The target is a type II toxin-antitoxin system death-on-curing family toxin from Komagataeibacter.

Target sequence: MNEPEFLEVDAVLFLHDCALREYGGAQGIKSADLLHSALDRPLNRYHYADPVPVDLFDIAAAYAFGIAGNHPFNDANKRTGWACCVLFLKANGQNVAITAPDVVERMVALVERKIDETEFAIWLRKHQLP

Starting antibody Fv, numbered sequentially along each chain: VH: EVQLVQSGAEVKKPGSSVKVSCKASGGTFRLSVISWVRQAPGQGLEWMGGIAPLFDITNYAQKFQGRVTITADESTSTAYMELSSLRSEDTAVYYCARSSVANIFGIDSWGQGTLVTVSS VL: NFMLTQPHSVSESPGKTVTISCTRSSGSSLVSIIYWYQQRPGSAPTTVIYRGGRRHSGVPDRFSGSIDSSSNSASLTISGLKTEDEADYYCQSLEASPFGKVFGGGTKLTVL

This is the structural model for those sequences.
């Protein structure tokens, strides 16, 4: 695949601010190291994909898992992780159609390790729009 | 890759309004954040506000709240900035500037600028 | 609410190296994201440094940016100075509000 457009930290912070404005919660970054580690995860999925191929949905799942799982923010980590996942897909020409209850269920399952990143990517892929 | 072309220079009287256009080409307009930045003669760059069509969000710098209106027309890939109640201090070059939604605060393309002169 | 402070002017001889500083007055050191723009007289600005301190497409590799988040500062370094580098240089960072931008006051680079 061609190199995708990855999210910069400023887009992630923007989406976090949006999540707090809509749903409330405490502002602030809990750990800069955990935030950088979360943002490294999708880059590593792309750069270390050889020989196993990776697609945009695999990388998008890495955003969701890395942010929601690492808890780099004081609040809104799951909502920010999902928003980053969706923004990455949109920035690279992909859209998904998923209801809000289904998103909440899957994000909770992902953070609780009831599904893994690969299963999350499969679920995303099933819901892609043409 | 994204190119921005602005409308031509304008001469305005105090108390009137000006509307400057910014047409984007190359790339997908909906995936752009368009900012407006002005520069008075001999002065620095000043952010006025911006619009992000993907998020349906428009934001203005506090200094310009109530006087500036920023809009976008996705069908023509064009952003607009309207500044009302013009004063001589509003004489400046007005730039549009583009960022990707993946890097919202970093400008990767600038328009050529539009000189607006406010004089009696 | 913060300011970006740059020196008003810097000068150096052709072939030498110059460093332009940009210091954020306050705010979270974790959001010390700094961009750099060049503006030649009579021209629109052009982007020099963006995306995590990387050079924009077509910018010579003698231009480099660095960020020191521990001191809330950034530097633009230009090595092998050429007379064509004579310009105003602006740093820019983000404001906490949605996609707000804050510019430094600008630095006039003179190549003597």
């Amino acid at each position: 695949m061609n190199e995708p457009e990855f999210l910069e930290v400023d887009a992630v912070l923007f989406l976090h601010d949006c999540a707090l404005r809509e749903y409330g919660g405490a502002q602030g970054i809990k750990s800069a190291d955990l935030l950088h580690s979360a943002l490294d995860r999708p880059l590593n999925r792309y750069h270390y994909a050889d020989p196993v191929p990776v697609d945009l949905f695999d990388i998008a799942a890495a955003y969701a898992f890395g942010i929601a799982g690492n808890h780099p923010f004081n609040d809104a980590n799951k909502r920010t992780g999902w928003a980053c996942c969706v923004l990455f897909l949109k920035a690279n020409g992909q859209n998904v159609a998923i209801t809000a209850p289904d998103v909440v269920e899957r994000m909770v399952a992902l953070v609780e390790r009831k599904i893994d990143e690969t299963e999350f990517a499969i679920w995303l892929r099933k819901h892609q729009l043409p | 890759e994204v190119q921005l072309v602005q409308s031509g220079a304008e001469v305005k009287k105090p108390g009137s309004s000006v509307k400057v256009s910014c047409k984007a080409s190359g790339g997908t307009f909906r995936l752009s954040v368009i900012s407006w930045v002005r520069q008075a003669p001999g002065q620095g760059l000043e952010w006025m506000g911006g619009i992000a069509p993907l998020f349906d969000i428009t934001n203005y710098a506090q200094k310009f709240q109530g006087r500036v209106t920023i809009t976008a027309d996705e069908s023509t890939s064009t952003a607009y900035m309207e500044l009302s109640s013009l004063r001589s201090e509003d004489t400046a070059v007005y730039y549009c500037a583009r960022s990707s939604v993946a890097n919202i605060f970093g400008i990767d393309s600038w328009g050529q600028g539009t000189l607006v002169t406010v004089s009696s | 609410n913060f300011m970006l402070t740059q020196p008003h002017s810097v000068s150096e001889s052709p072939g030498k190296t110059v460093t332009i500083s940009c210091t954020r007055s306050s705010g979270s050191s974790l959001v010390s994201i700094i961009y750099w723009y060049q503006q030649r007289p009579g021209s629109a600005p052009t982007t020099v440094i963006y995306r995590g301190g990387r050079r924009h497409s077509g910018v010579p590799d003698r231009f480099s940016g660095s960020i020191d988040s521990s001191s809330n500062s950034a530097s633009l370094t230009i090595s092998g100075l050429k007379t064509e580098d004579e310009a105003d240089y602006y740093c820019q960072s983000l404001e906490a509000s949605p996609f707000g931008k804050v510019f430094g006051g600008g630095t006039k680079l003179t190549v003597l």

All structures and outcomes here are computational predictions, judged at the binding interface rather than measured.

## Candidate 1

What does heavy-chain p.Ala102Glu + p.Phe105Tyr do?

Prediction: The pair is computed to be strongly unfavorable, so the starting design remains the incumbent. The candidate cannot be placed reliably, leaving its contacts unknown. Heavy-chain Ala102, in CDR-H3, sits against target Glu5 and Leu7, where a glutamate might be crowded or repelled.

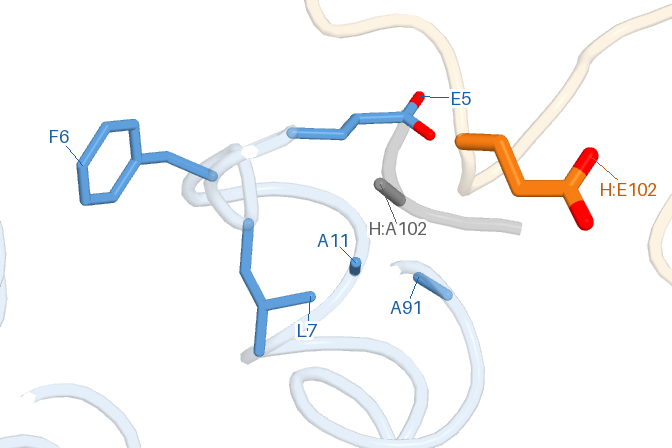
Heavy-chain p.Ala102Glu overlaid on the earlier pose, with the old side chain gray, the new orange, and target residues including Glu5 and Leu7 blue. Here and below, any dashes link polar atoms that lie close in one sampled model; only those that persist from model to model count as bonds in the text.

## Candidate 2

How does heavy-chain p.Ala102Ser + light-chain p.Pro98Ser fare?

Prediction: It is expected to enhance affinity and becomes the incumbent. Heavy-chain Ser102 keeps alanine's contacts and adds a hydrogen bond to target Glu5, while light-chain Arg54 gains a salt bridge to target Glu8. These gains may outweigh losing the proline's packing against target Phe14 and Arg21.

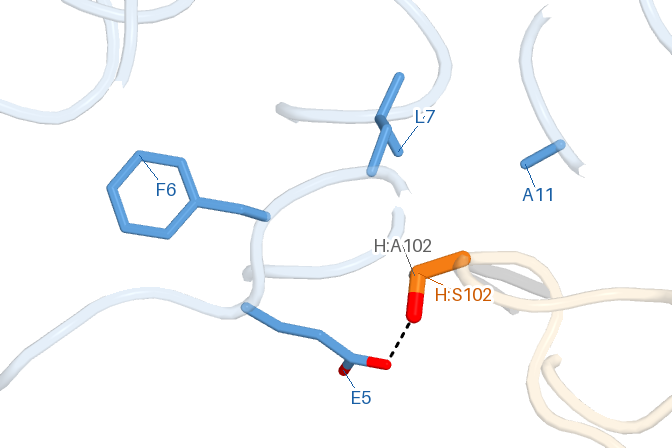
Heavy-chain p.Ala102Ser near target Glu5 and Leu7.

## Candidate 3

What follows from heavy-chain p.Thr58Ile + p.Ser102Thr?

Prediction: The result is computed to be favorable, and both swaps carry forward. Heavy-chain position 58 has no lasting target contact either way, and Thr102 repeats serine's interactions. Threonine's extra methyl might improve the fit, but the contacts don't explain the gain.

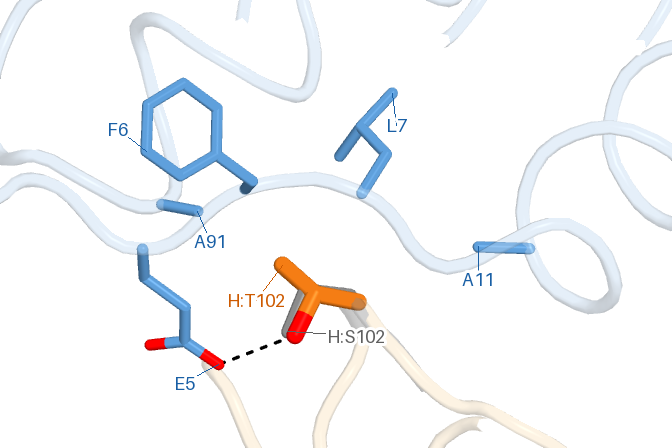
Heavy-chain p.Ser102Thr near target Glu5 and Leu7.

## Candidate 4

What about heavy-chain p.Asn103Gln + light-chain p.Leu30Val?

Prediction: Expected affinity is about the same, and the incumbent stays. The longer amide still rests against target Glu8, and the shorter hydrophobe still reaches target Ile29. Heavy-chain Ile104 loses its backbone hydrogen bond to target Asp10 without evident net cost.

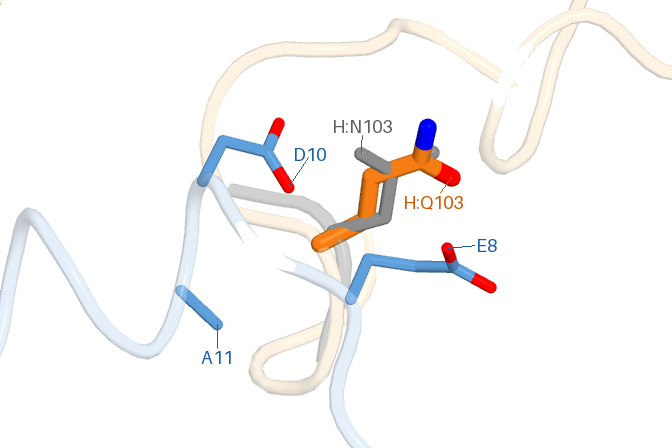
Heavy-chain p.Asn103Gln near target Glu8 and Asp10.

## Candidate 5

How does heavy-chain p.Phe55Ser + light-chain p.Tyr35Lys compare?

Prediction: It is expected to reduce affinity sharply and is dropped. Heavy-chain Phe55, in CDR-H2, covers a hydrophobic patch of target Phe14, Leu15 and Leu87, whereas serine only grazes Phe14. Light-chain Lys35 replaces a hydrogen bond to target Asp10 with a salt bridge, but light-chain Leu30 and Ile33 lose packing. The new charge pair apparently cannot repay the lost nonpolar contact.

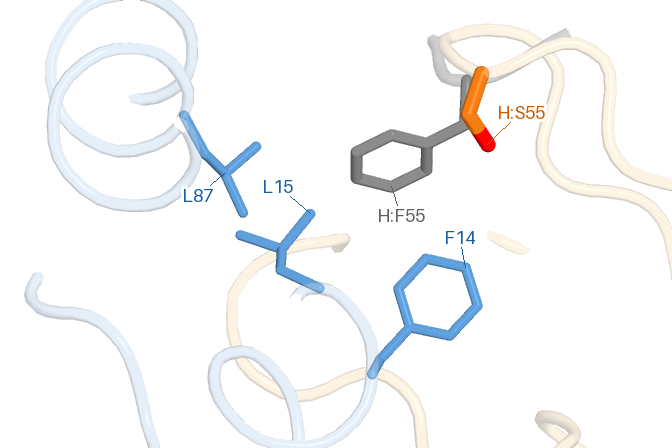
Heavy-chain p.Phe55Ser near target Phe14, Leu15 and Leu87.

## Candidate 6

What happens with heavy-chain p.Ser100Lys + light-chain p.Val31Trp?

Prediction: The pair is computed to be roughly neutral and is not kept. Lysine turns a hydrogen bond with target Glu5 into a salt bridge. Tryptophan stays on target Val9 and trades Ile29 for Leu35 and His36. The cost of desolvating a charge may offset any gain.

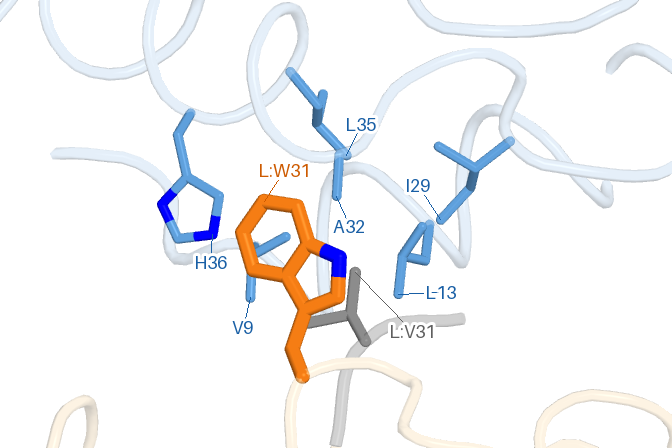
Light-chain p.Val31Trp near target Val9, Leu35 and His36.

## Candidate 7

What does light-chain p.Leu94Tyr + p.Ala96Val do?

Prediction: These CDR-L3 swaps are expected to enhance affinity, giving a new incumbent. Valine settles against target Leu13 and Asp17, which alanine only brushes, while tyrosine keeps leucine's contact with target Asp10. Light-chain Val31 also picks up target His36. Fuller packing plausibly explains the gain, though neither swap is tested alone.

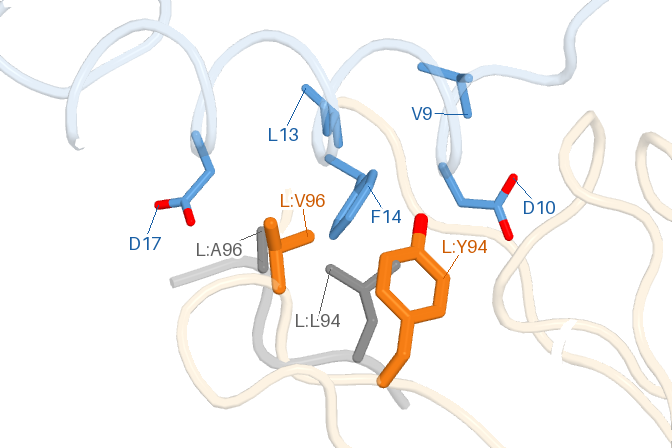
Light-chain p.Leu94Tyr + p.Ala96Val near target Asp10, Leu13 and Asp17.

## Candidate 8

How does heavy-chain p.Phe105Tyr + light-chain p.Arg51Tyr fare?

Prediction: It is computed to be unfavorable, so the incumbent holds. Light-chain Arg51, in CDR-L2, forms salt bridges with target Glu5 and Glu8 and hydrogen-bonds to the Phe6 backbone. Its replacement merely leans on target Val9, probably a poor trade beside this acidic loop. Heavy-chain position 105 also loses contact with target Phe14.

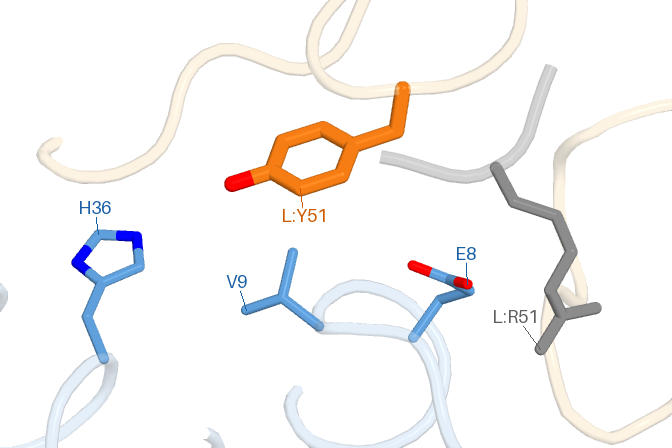
Light-chain p.Arg51Tyr near target Glu8 and Val9, with the old binder overlaid on the new pose.

## Candidate 9

What about heavy-chain p.Phe55Val + light-chain p.Leu30Tyr?

Prediction: Expected to reduce affinity, this pair is set aside. Valine touches target Phe14 but misses Leu15 and Leu87, suggesting that the patch needs reach as well as hydrophobicity. Light-chain position 30 shifts from target Ala32 to Ile29.

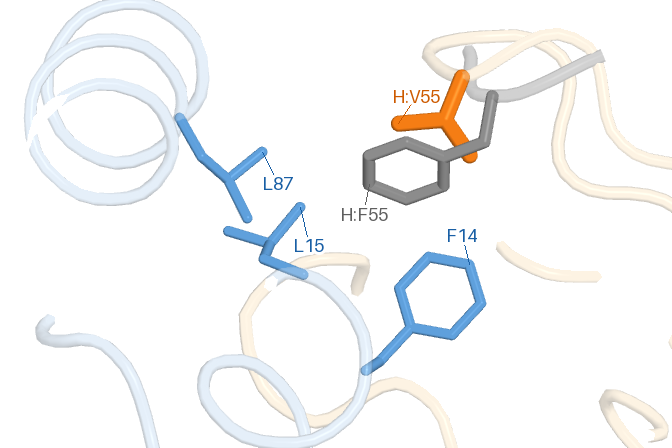
Heavy-chain p.Phe55Val near target Phe14, Leu15 and Leu87.

## Candidate 10

What follows from heavy-chain p.Thr102Asp + p.Phe105Ser?

Prediction: The combination is computed to be highly unfavorable and is discarded. Aspartate replaces a hydrogen bond to target Glu5 with a nearby like charge, which probably repels it. Serine adds a hydrogen bond to target Asp10 but gives up Phe14. Heavy-chain Leu31, Ile57 and Ser100 lose contacts too.

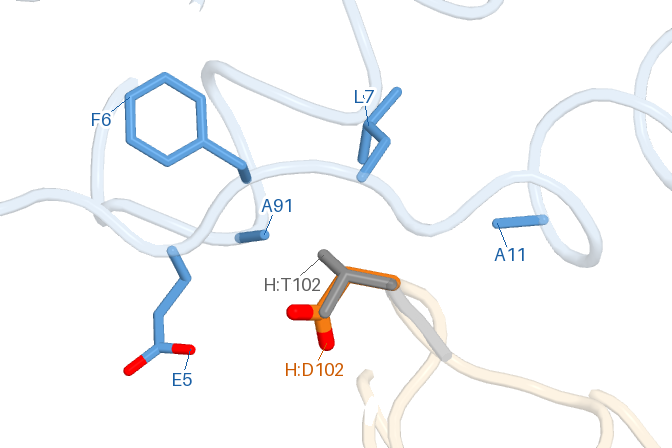
Heavy-chain p.Thr102Asp near target Glu5 and Leu7.

## Candidate 11

How does light-chain p.Leu30Asp + p.Ile33Leu compare?

Prediction: Computed affinity is essentially unchanged, and the incumbent stays. Light-chain Leu33 meets target Val9 as isoleucine does, while Asp30 exchanges packing against target Ala32 for glancing contact with Ala32 and His36. This part of CDR-L1 seems tolerant.

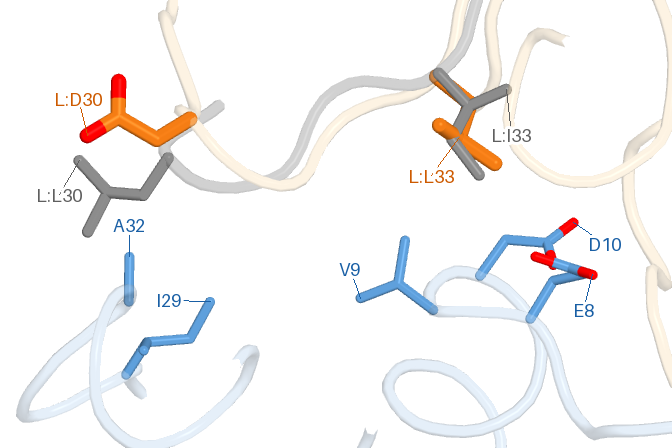
Light-chain p.Leu30Asp + p.Ile33Leu near target Val9 and Ala32.

## Candidate 12

What happens with heavy-chain p.Thr102Ile + light-chain p.Tyr94Trp?

Prediction: The swaps are expected to reduce affinity, and neither is kept. Isoleucine preserves threonine's packing but has no hydroxyl to offer target Glu5. Heavy-chain Ser100 and Ile104 also lose hydrogen bonds. Together, these losses may outweigh tryptophan's new hydrogen bond to target Asp10 and contact with Leu13.

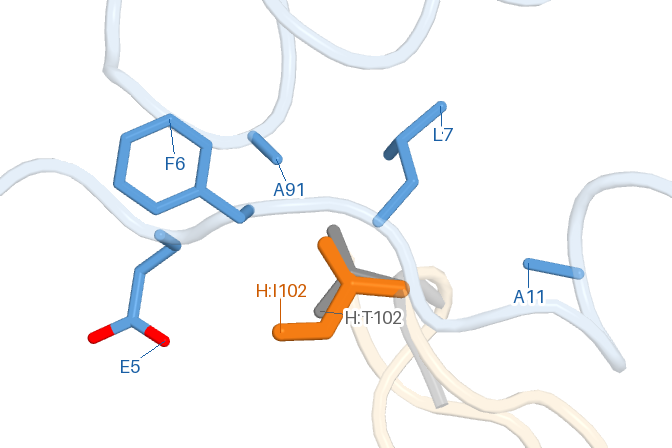
Heavy-chain p.Thr102Ile near target Glu5 and Leu7.

## Candidate 13

What does light-chain p.Tyr35Arg + p.Tyr94Lys do?

Prediction: It is computed to be unfavorable, leaving the incumbent in place. Arginine forms a salt bridge with target Asp10 in place of a hydrogen bond, and lysine maintains packing there. However, heavy-chain Ile104 and Phe105 both lose their backbone hydrogen bonds to that aspartate, so the new charges may disturb an already well-satisfied group.

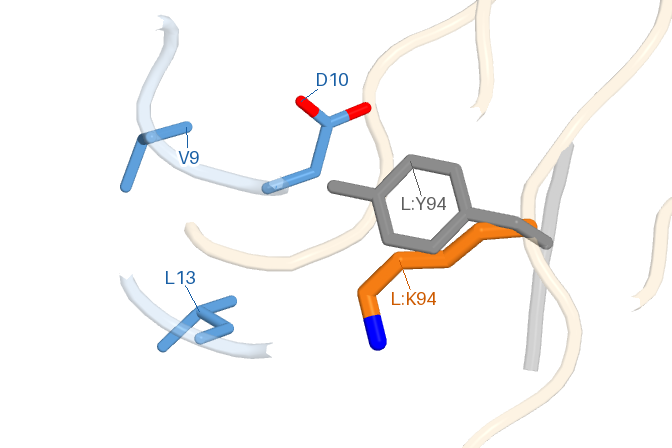
Light-chain p.Tyr94Lys near target Asp10 and Leu13.

## Candidate 14

How does heavy-chain p.Thr102Lys + p.Asn103Lys fare?

Prediction: This pair is expected to reduce affinity greatly and is dropped. Heavy-chain Lys102 trades a hydrogen bond to target Glu5 for a salt bridge, and position 103 stays against target Glu8. Yet heavy-chain Ser100 lets go of target Glu5, and heavy-chain Ile104 of target Asp10. Two long, charged side chains may unsettle CDR-H3.

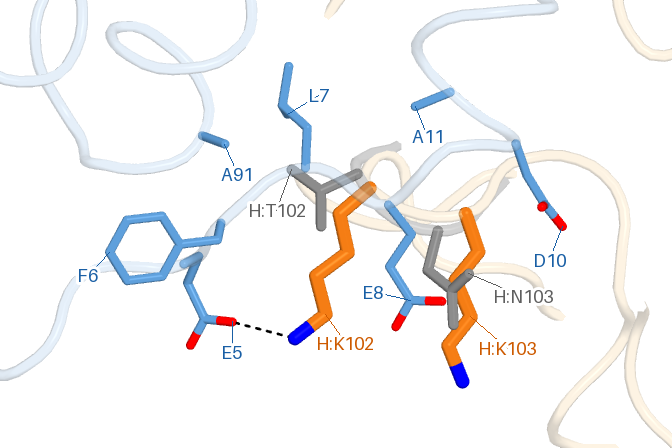
Heavy-chain p.Thr102Lys + p.Asn103Lys near target Glu5, Glu8 and Asp10.

## Candidate 15

What about heavy-chain p.Phe55Met + light-chain p.Arg51Val?

Prediction: Computed to be unfavorable, it does not replace the incumbent. Methionine retains target Phe14 and Leu87 but misses Leu15. Valine still touches target Glu8 but forfeits arginine's salt bridges and hydrogen bond. Either loss could contribute.

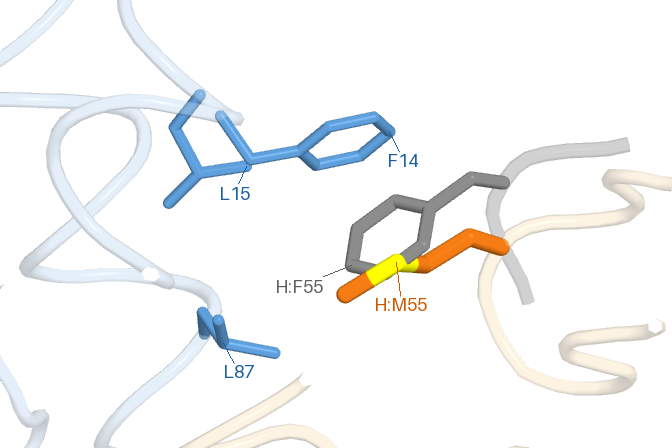
Heavy-chain p.Phe55Met near target Phe14, Leu15 and Leu87.

## Candidate 16

What follows from heavy-chain p.Ile57Val + light-chain p.Tyr94Phe?

Prediction: The effect is computed to be about neutral, so the incumbent stays. Valine loosens the contact with target Phe14. Phenylalanine lies against target Asp10 as tyrosine does, suggesting that the hydroxyl is dispensable here.

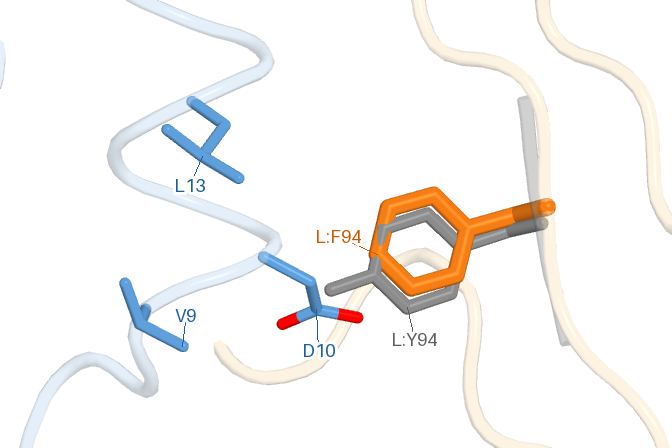
Light-chain p.Tyr94Phe near target Asp10 and Leu13.

## What this target wants

Candidate 7 is the best design overall, computed to be far more favorable than the start, with a confidently predicted interface. It carries heavy-chain p.Thr58Ile + p.Ala102Thr and light-chain p.Leu94Tyr + p.Ala96Val + p.Pro98Ser.

Final sequence: VH: EVQLVQSGAEVKKPGSSVKVSCKASGGTFRLSVISWVRQAPGQGLEWMGGIAPLFDIINYAQKFQGRVTITADESTSTAYMELSSLRSEDTAVYYCARSSVTNIFGIDSWGQGTLVTVSS VL: NFMLTQPHSVSESPGKTVTISCTRSSGSSLVSIIYWYQQRPGSAPTTVIYRGGRRHSGVPDRFSGSIDSSSNSASLTISGLKTEDEADYYCQSYEVSSFGKVFGGGTKLTVL

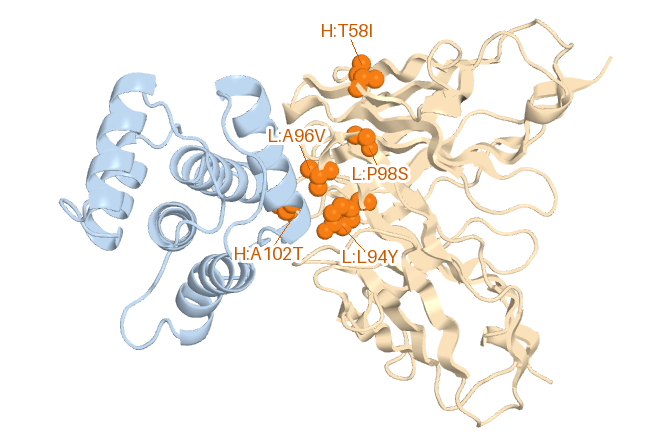
The final complex, with the target pale blue, the binder pale orange and side chains that differ from the start as orange spheres.

Because every candidate pairs two swaps, preferences at single positions are inferences. Along the target's acidic Glu5–Glu8 loop, the predictions favor a small hydroxyl-bearing residue, especially threonine, at heavy-chain 102 and arginine at light-chain 51. Around target Asp10, they favor hydrogen bonds from light-chain Tyr35 and the backbone of heavy-chain 104 and 105.

On the nonpolar surface around target Phe14, they favor phenylalanine at heavy-chain 55 and 105. Nearby, they favor tyrosine or phenylalanine at light-chain 94, together with valine at light-chain 96 to reach target Leu13 and Asp17.

The swaps to avoid, by these predictions, are those that shrink heavy-chain Phe55, remove light-chain Arg51, or put either charge at heavy-chain 102. Adding positive charge simply because the site is acidic also looks unhelpful: no candidate that introduces lysine or arginine is expected to enhance affinity.